The starting design was an 82-residue minibinder that rested its second and third helices against the mannitol-specific phosphotransferase enzyme IIA component from Actinomycetes. All structures and binding effects described here were computed, not measured.

Target sequence: MSDGRAAGPAALLVPDAIRLHERAAGKADAIRACGEVLVATGAVAPEYVPAMLEREESVSTYIGEGVAIPHATLAGKAAVRRDALCFLRFPDGVDWDGETVTVCIGIAAVGDGHLDILAELAQILLDPERAAALREATTPDRVLAMLTPAPEDDPTGPDDGAAPAERGER

Starting binder sequence: MSREERIRERVREVERAFRENEGLFRMLLEDAADYARNPETEEKAIRILKRIMYERVRRFVKEVDEEHLEVIDEIVEREVRR

A model of the two together, with the target as the first chain:
């Protein structure tokens, strides 16, 4: 069994970037808090924070299940120094355009790297039981455990699956 | 069940997965539009969306078949290239 080494999204999340007792007046304050954590860990320059706020203005980064995943516009990625996550839990909830968010996972990624991170997070968050466990995690070790993919079936998607059935038989 | 009925069922199942995860899919589509000047980013977004859609359909049905995969392909490619 692998030990002592995080895998998947957990590999991008340092303990100092896990904040479990946050409060925010609204989504802009929550996004700003995520950005400030990423700045504090050295992953991004301060210009990343307004780029995260700008990105929310187009299509919201709320993905359901009480979770938002703030990240920047394409232009804002110039402020990224390395791939990193932050994890902020808001026990009292944050109003997010009429939805309630209790967890923000902030993302800093070079280029299109955030798409890979989103794919990994989606596998976790599409399982309601795992999403609930993540929202209820109260220690950094528990957060990291929930963001580590379970050893499981081949991550191969439909593009790499078995050859399609013969098309003419349908 | 007739071939037409099977196809309609597959379409309904895939469309349900899309609608139940629409926020995530729309966010990914918005990010893909920001990267529109890079075909590799568009292709990557398509692969990721197909994988996510497959996983959601798999939760609703006992077995994902080739007709599901064809419908997934059509919907995702249409939405990304819209």
């Amino acid at each position: 069994m692998s030990d002592g080494r995080a895998a998947g999204p957990a590999a991008l999340l340092v303990p100092d970037a896990i904040r479990l007792h946050e409060r925010a007046a609204g989504k802009a304050d929550a996004i700003r808090a995520c950005g400030e954590v990423l700045v504090a860990t050295g992953a991004v320059a301060p210009e990343y924070v307004p780029a995260m706020l700008e990105r929310e203005e187009s299509v919201s980064t709320y993905i359901g299940e009480g979770v938002a995943i703030p990240h920047a516009t394409l232009a804002g990625k110039a402020a990224v120094r390395r791939d990193a996550l932050c994890f902020l839990r808001f026990p009292d909830g944050v109003d997010w355009d009429g939805e309630t968010v209790t967890v923000c996972i902030g993302i800093a990624a070079v280029g299109d790297g955030h798409l890979d991170i989103l794919a990994e997070l989606a596998q976790i968050l599409l399982d309601p039981e795992r999403a609930a466990a993540l929202r209820e995690a109260t220690t950094p070790d528990r957060v990291l455990a929930m963001l580590t993919p379970a050893p499981e079936d081949d991550p191969t998607g439909p593009d790499d699956g078995a050859a399609p059935a013969e098309r003419g038989e349908r | 069940m007739s071939r037409e009925e099977r196809i309609r069922e597959r379409v309904r199942e895939v469309e349900r997965a899309f609608r139940e995860n629409e926020g995530l899919f729309r966010m990914l589509l918005e990010d893909a539009a920001d990267y529109a000047r890079n075909p590799e980013t568009e292709e990557k977004a398509i692969r990721i969306l197909k994988r996510i859609m497959y996983e959601r359909v798999r939760r609703f049905v006992k077995e994902v078949d080739e007709e599901h995969l064809e419908v997934i392909d059509e919907i995702v490619e249409r939405e990304v290239r819209r």

On the binder's second helix, Leu24, Met27 and Leu28 covered a hydrophobic patch formed by target Ile63, Leu118 and Ala122. Binder Asp31 made a salt bridge to target Arg55 and hydrogen bonds to target His71 and His114, while binder Tyr35 lay against the target segment around Asp112. From the third helix, Lys44 paired with target Asp112 and Asp116, and Ile48 and Ile52 followed the target helix from Leu115 to Ala122.

In the first round, once Ala45→Leu and Glu66→Val were introduced, the binder became neither tighter nor weaker in the prediction. Ala45 had only grazed target Leu115, and the larger leucine found no lasting contact. Position 66 stayed off the target with either side chain. The starting design remained the current lead.

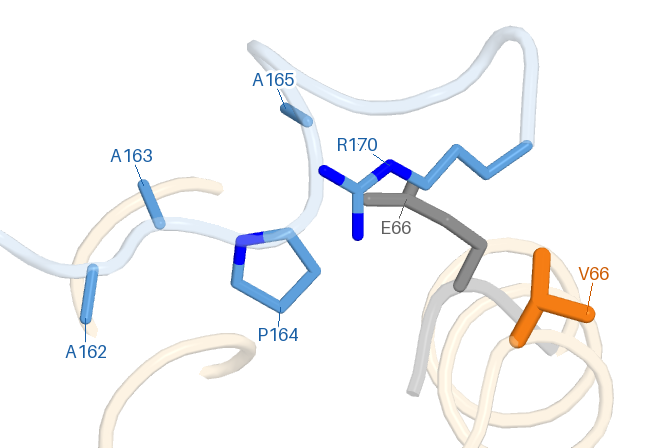
Glu66→Val near target Ala162 to Ala165 and Arg170, with the old side chain gray, the new one orange and target residues blue. Here and below, any dashes link polar atoms that lie close in one sampled model; the text goes by what most predictions agree on, which may be fewer bonds.

With Glu30→Leu and Lys44→Phe in place, predicted binding was weaker than for the current lead. Glu30 had touched target Arg55, Ser58 and Val59 and hydrogen-bonded to the serine, whereas leucine reached only Val59. Phenylalanine at 44 lay against target Asp116 but could not replace the lysine's salt bridges, and the binder shifted. Both mutations removed polar interactions, so either could have been responsible.

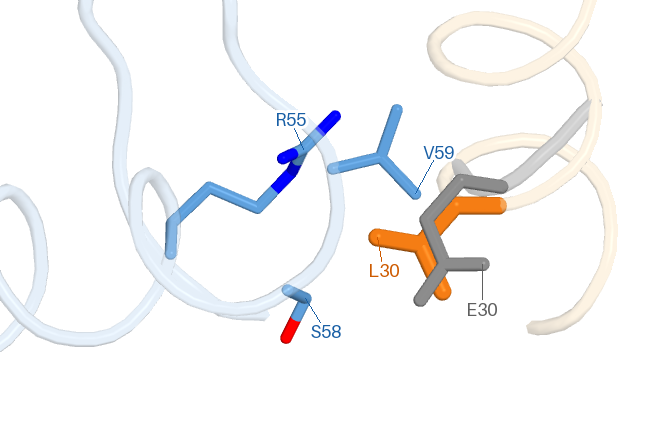
Glu30→Leu beside target Arg55, Ser58 and Val59.

In comparison to the current lead, the binder carrying Glu30→Asn showed essentially no change in predicted affinity. The pose moved, and asparagine, like leucine, kept only target Val59. The glutamate's other contacts therefore seemed dispensable, which cast suspicion on the loss of Lys44 in the previous round.

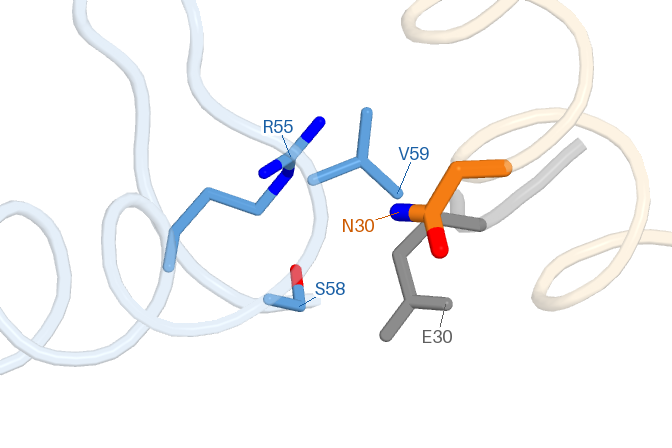
Glu30→Asn with target Arg55, Ser58 and Val59.

Gly23→Asp was favorable for predicted binding, and this design became the current lead. Glycine had offered the target nothing, while aspartate reached the target loop at Tyr62 and Ile63. As the binder resettled, its Lys44 gained a hydrogen bond to the backbone of target Asp112, although its Arg56 lost one to target Leu126. Filling empty space on the second helix probably helped, as might replacing a flexible glycine.

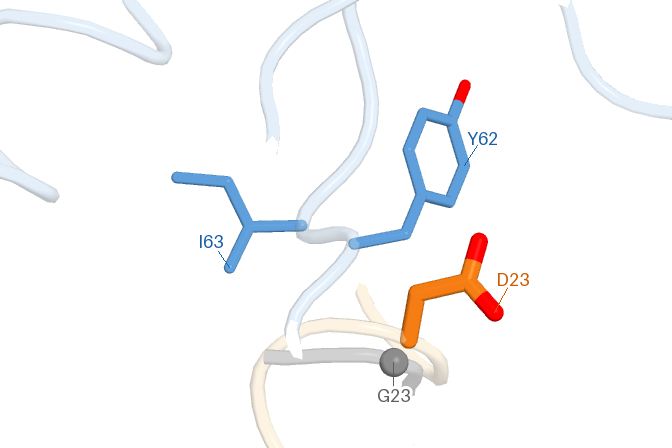
Gly23→Asp next to target Tyr62 and Ile63.

Once Asp34→Met was introduced, the binder was predicted to hold about as tightly as the current lead. Both side chains leaned on target Leu74, so the more hydrophobic one found no additional partner. The mutation was not kept.

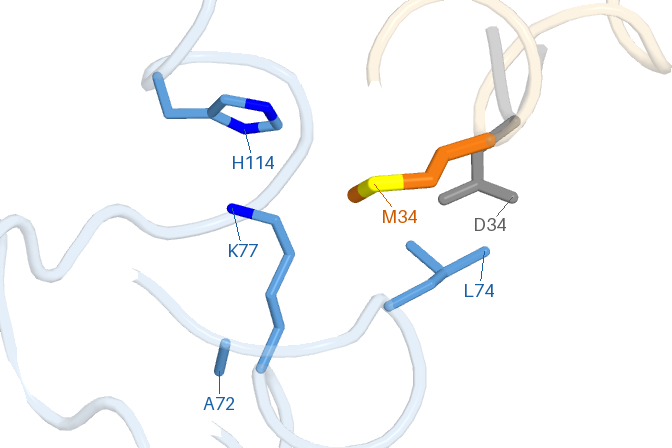
Asp34→Met among target Ala72, Leu74, Lys77 and His114.

With Met27→Arg in place, modelled binding was far weaker than for the current lead, and no reliable pose emerged. Methionine had nestled among target Thr61, Ile63, Ile69 and Leu118. Arginine would presumably have pushed a charge into this largely nonpolar pocket, close to the target's own positive Arg55.

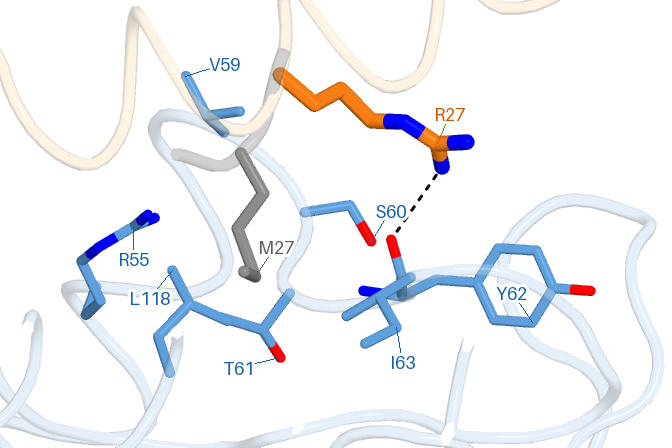
Met27→Arg with target Arg55, Thr61, Ile63 and Leu118.

Compared with the current lead, the binder carrying Arg58→Asn showed about the same predicted affinity. It gave up a salt bridge to Asp154 in the target's tail and shifted position, suggesting that this peripheral ion pair was worth little. Arg58 was retained.

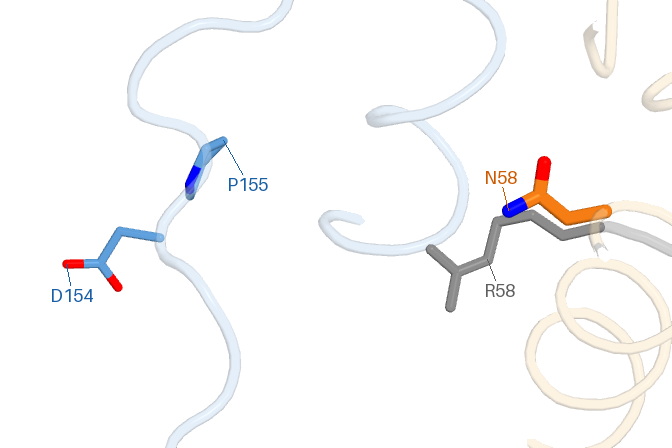
Arg58→Asn near target Asp154 and Pro155.

Asp23→Phe together with Ile52→Val was favorable for predicted binding, and both passed into the current lead. Phenylalanine met the same target Tyr62 and Ile63 as aspartate, but an aromatic ring plausibly suited these neighbors better than a carboxylate. Valine preserved the isoleucine's contact with target Ala119. In the adjusted pose, binder Tyr35 gained a hydrogen bond to the backbone of target His114. This round alone could not divide the credit.

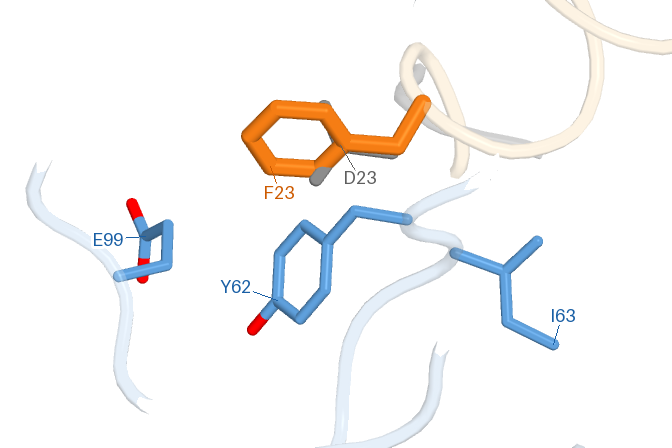
Asp23→Phe beside target Tyr62, Ile63 and Glu99.

Once Ile48→Leu was introduced, the design became a weaker binder in the model. Both isomers touched target Leu115 and Asp116, so the contacts did not explain the loss. Isoleucine's branching may simply have fitted that surface better.

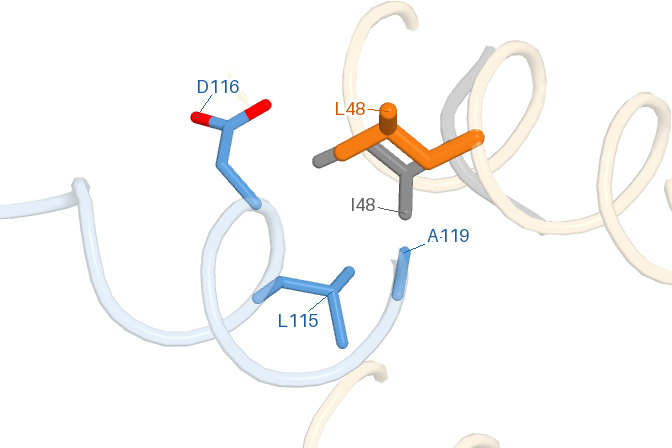
Ile48→Leu against target Leu115, Asp116 and Ala119.

With Asn21→Arg, Phe23→Asp and Tyr54→Arg in place, predicted binding was much weaker than for the current lead. Arg21 found the backbone of target Ile63, but Asp23 only brushed the loop that phenylalanine had covered, and position 54 let go of target Gly157 and Pro158. The binder moved, and its Tyr35 exchanged hydrogen bonds to the backbone of target Asp112, His114 and Leu115 for bonds to target Lys77 and Gly111. Losing the ring at 23 was a plausible cause, though not isolated here.

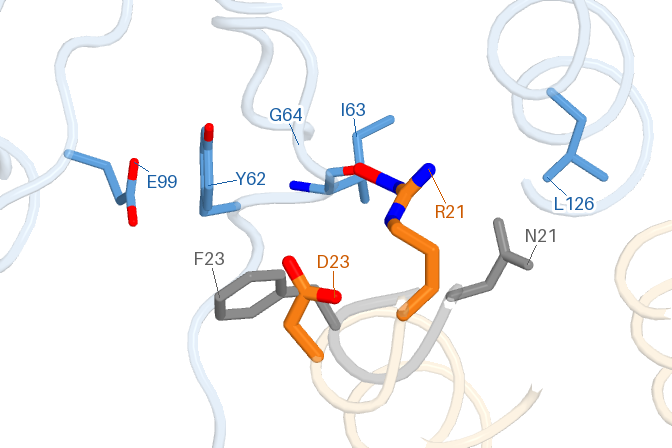
Phe23→Asp and Asn21→Arg with target Tyr62, Ile63, Gly64, Glu99 and Leu126.

Relative to the current lead, the binder carrying Ala45→Glu, Tyr54→Trp and Arg58→Tyr showed a large loss of predicted affinity. Neither new aromatic residue engaged the target, and the contacts of Tyr54 with the tail disappeared. Glu45 sat at the edge of target Asp112, where like charges may have repelled. The pose also changed, costing binder Tyr35 its bond to that residue's backbone.

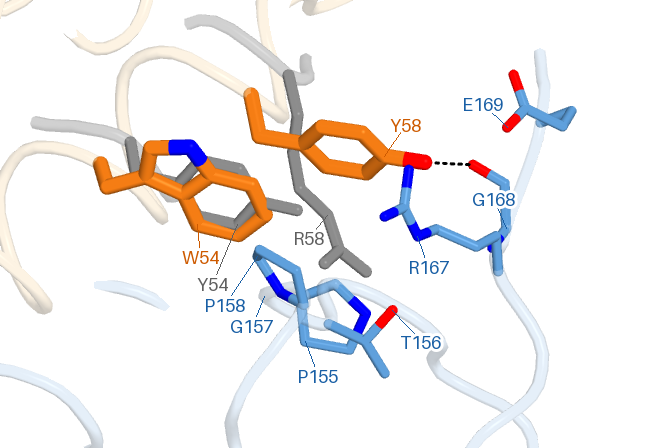
Tyr54→Trp and Arg58→Tyr near target Pro155 to Pro158, with the old binder laid onto the new pose.

Arg59→Gln was neutral for predicted binding. The arginine had made only glancing contact with target Asp127 and glutamine made none that lasted, so there was apparently little to lose. The current lead stood.

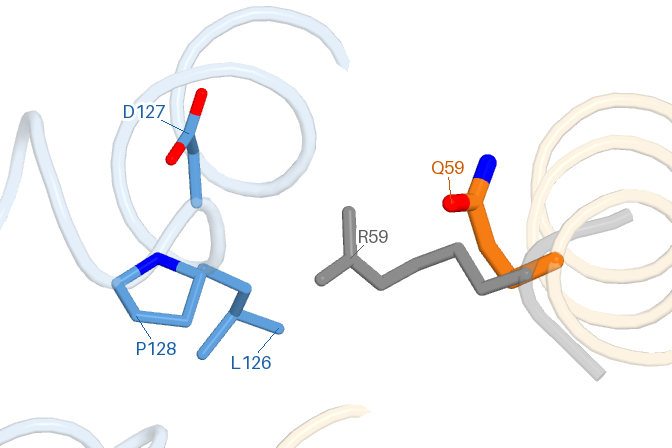
Arg59→Gln near target Leu126, Asp127 and Pro128.

Once Asn21→Lys, Asp31→Ser and Tyr54→Gln were introduced, the binder was expected to bind more weakly. Lys21 gained a salt bridge to target Glu65 and a bond to the backbone of target Leu125, while Gln54 left the tail. Ser31 could hydrogen-bond to target Arg55 and His71, but lacked the aspartate's charge and its packing against target His114 and Leu118. Binder Tyr35 also lost backbone bonds as the pose shifted. These central losses may have outweighed the gains at the rim.

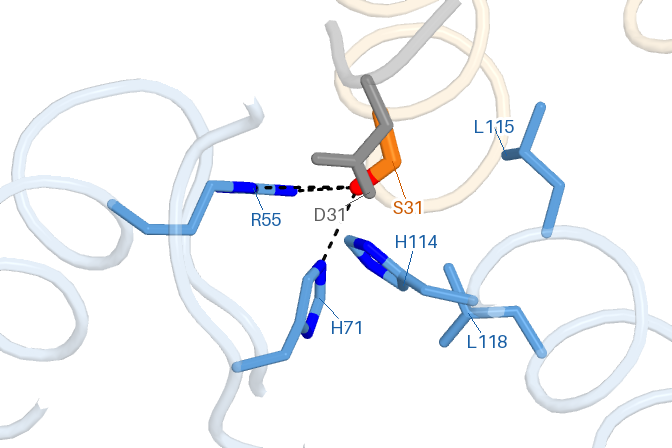
Asp31→Ser among target Arg55, His71, His114 and Leu118.

With Met27→Asn, Tyr35→Asn and Ala45→Ile in place, computed binding was weaker than for the current lead. Asn27 hydrogen-bonded to target Arg55 and Ser60 but packed only against Ile63, vacating much of the methionine's pocket. Asn35 touched just target Leu74, abandoning the tyrosine's network with target Asp112, His114 and Leu115. Ile45 did reach target Leu115, but that apparently could not compensate for shrinking two well-embedded side chains.

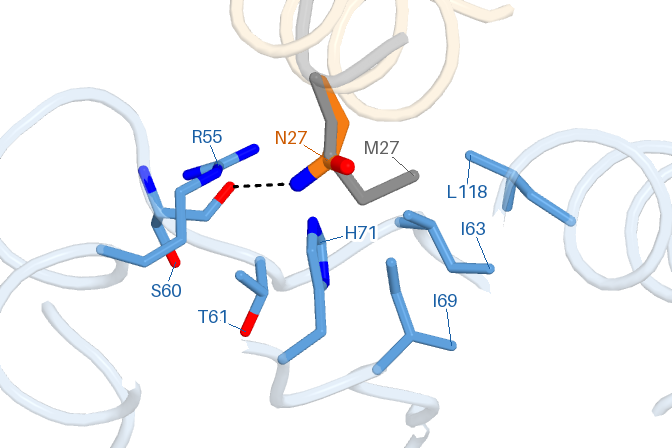
Met27→Asn with target Arg55, Ser60, Thr61, Ile63 and Leu118.

In comparison to the current lead, the binder carrying Asn21→Arg, Glu30→Phe and Glu55→Lys showed a gain in predicted affinity, and all three mutations were carried forward. Asn21 had hardly reached target Leu126, whereas arginine packed against it and bonded to the backbone of target Leu125. Phe30 gave up the glutamate's hydrogen bond but still spanned target Arg55, Ser58 and Val59, which neither leucine nor asparagine had done. Lys55 kept the contact with target Gln123 and may have suited the acidic surroundings. No single mutation could be credited.

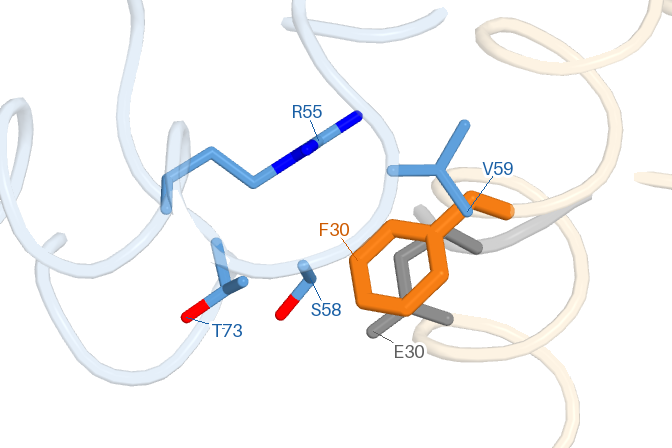
Glu30→Phe with target Arg55, Ser58, Val59 and Thr73.

The pairing of Ala33→Arg and Tyr54→Arg was neutral for predicted binding and was not adopted. Neither position held the target steadily before or after. This suggested that the tail contacts made by Tyr54 in earlier designs had not been essential.

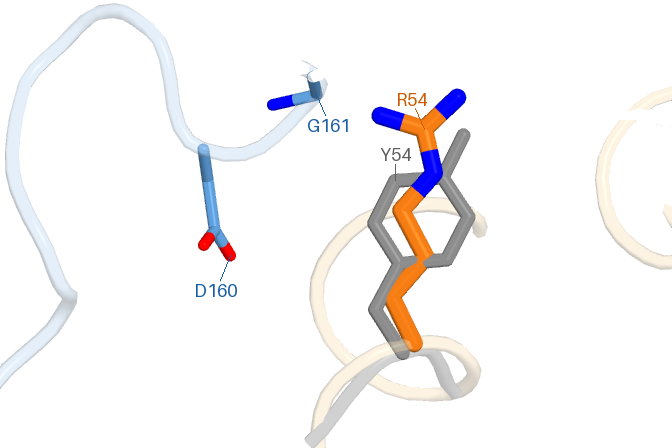
Tyr54→Arg near target Asp160 and Gly161.

Once Phe23→Asp was introduced on its own, the design became a much weaker binder in the prediction. The ring had covered target Tyr62, Ile63 and Gly64, while aspartate kept only Ile63, and binder Met27 slipped away from target His71. This isolated the value of phenylalanine and supported its role in the earlier rounds. Aspartate had improved on glycine, but apparently covered too little of this loop to rival a ring.

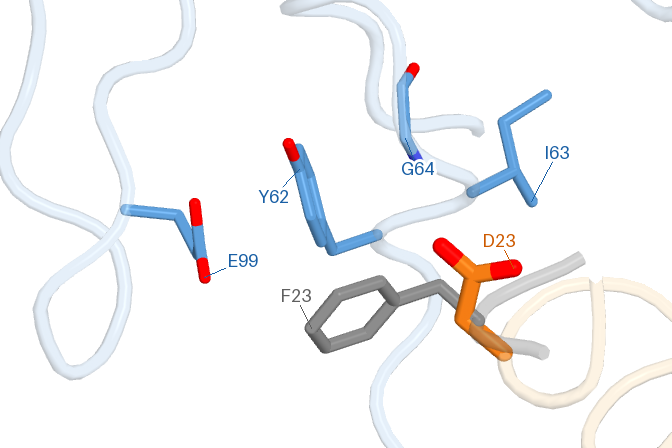
Phe23→Asp beside target Tyr62, Ile63, Gly64 and Glu99.

With Asn38→Ala and Glu66→Leu in place, predicted binding was far weaker than for the current lead. Position 38 touched the target in neither form, Leu66 picked up target Glu166, and binder Met27 lost target His71. These small changes did not account for so large a drop. Asn38 might have been shaping the loop between the two binding helices, but that was untested.

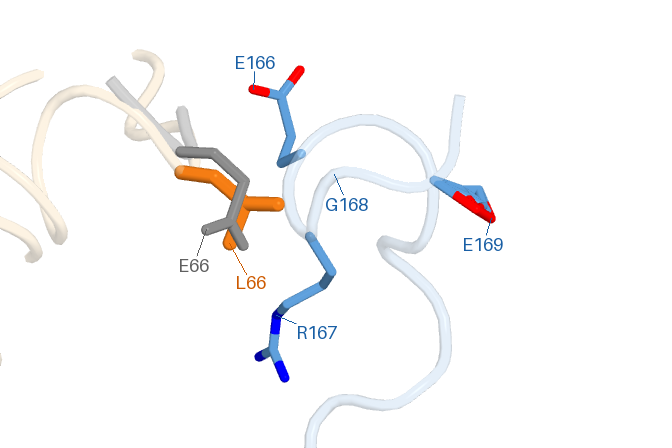
Glu66→Leu near target Glu166, Arg167, Gly168 and Glu169.

The best design overall therefore carried Asn21→Arg, Gly23→Phe, Glu30→Phe, Ile52→Val and Glu55→Lys. It was predicted to bind far better than the starting design, with a confidently modelled interface.

Final binder sequence: MSREERIRERVREVERAFREREFLFRMLLFDAADYARNPETEEKAIRILKRVMYKRVRRFVKEVDEEHLEVIDEIVEREVRR

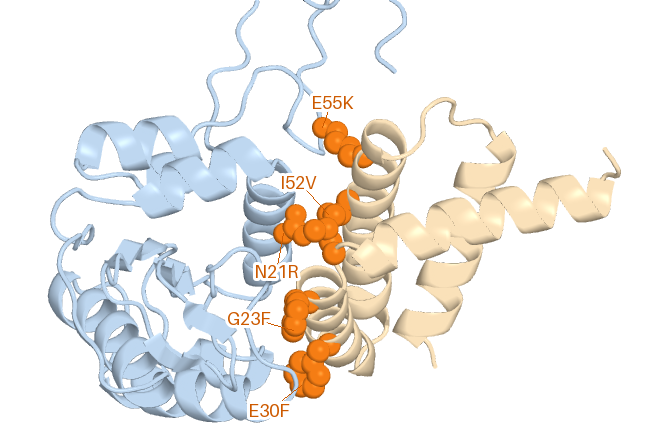
The final complex, with the target pale blue, the binder pale orange and side chains that differ from the start as orange spheres.

For this target, the predictions favored a hydrophobic center on the binder's second helix, with phenylalanine at 23 over target Tyr62 to Gly64 and methionine at 27 between target Ile63 and Leu118. At 48, isoleucine was preferred to leucine against target Leu115. Support for the surrounding positions came from combined mutations and was less certain: Asp31 facing target Arg55 and His71, Tyr35 bonding to the backbone from target Asp112 to Leu115, Lys44 facing target Asp112 and Asp116, and Arg21 and Phe30 extending the edges. Mutations at binder positions 34, 58 and 59 made little difference, and the target's tail offered no dependable gain. The predictions argued most clearly against putting arginine at 27 or trading the ring at 23 for an acid, and more tentatively against an acid at 45, shrinking Tyr35, or altering Asn38 and Glu66 together.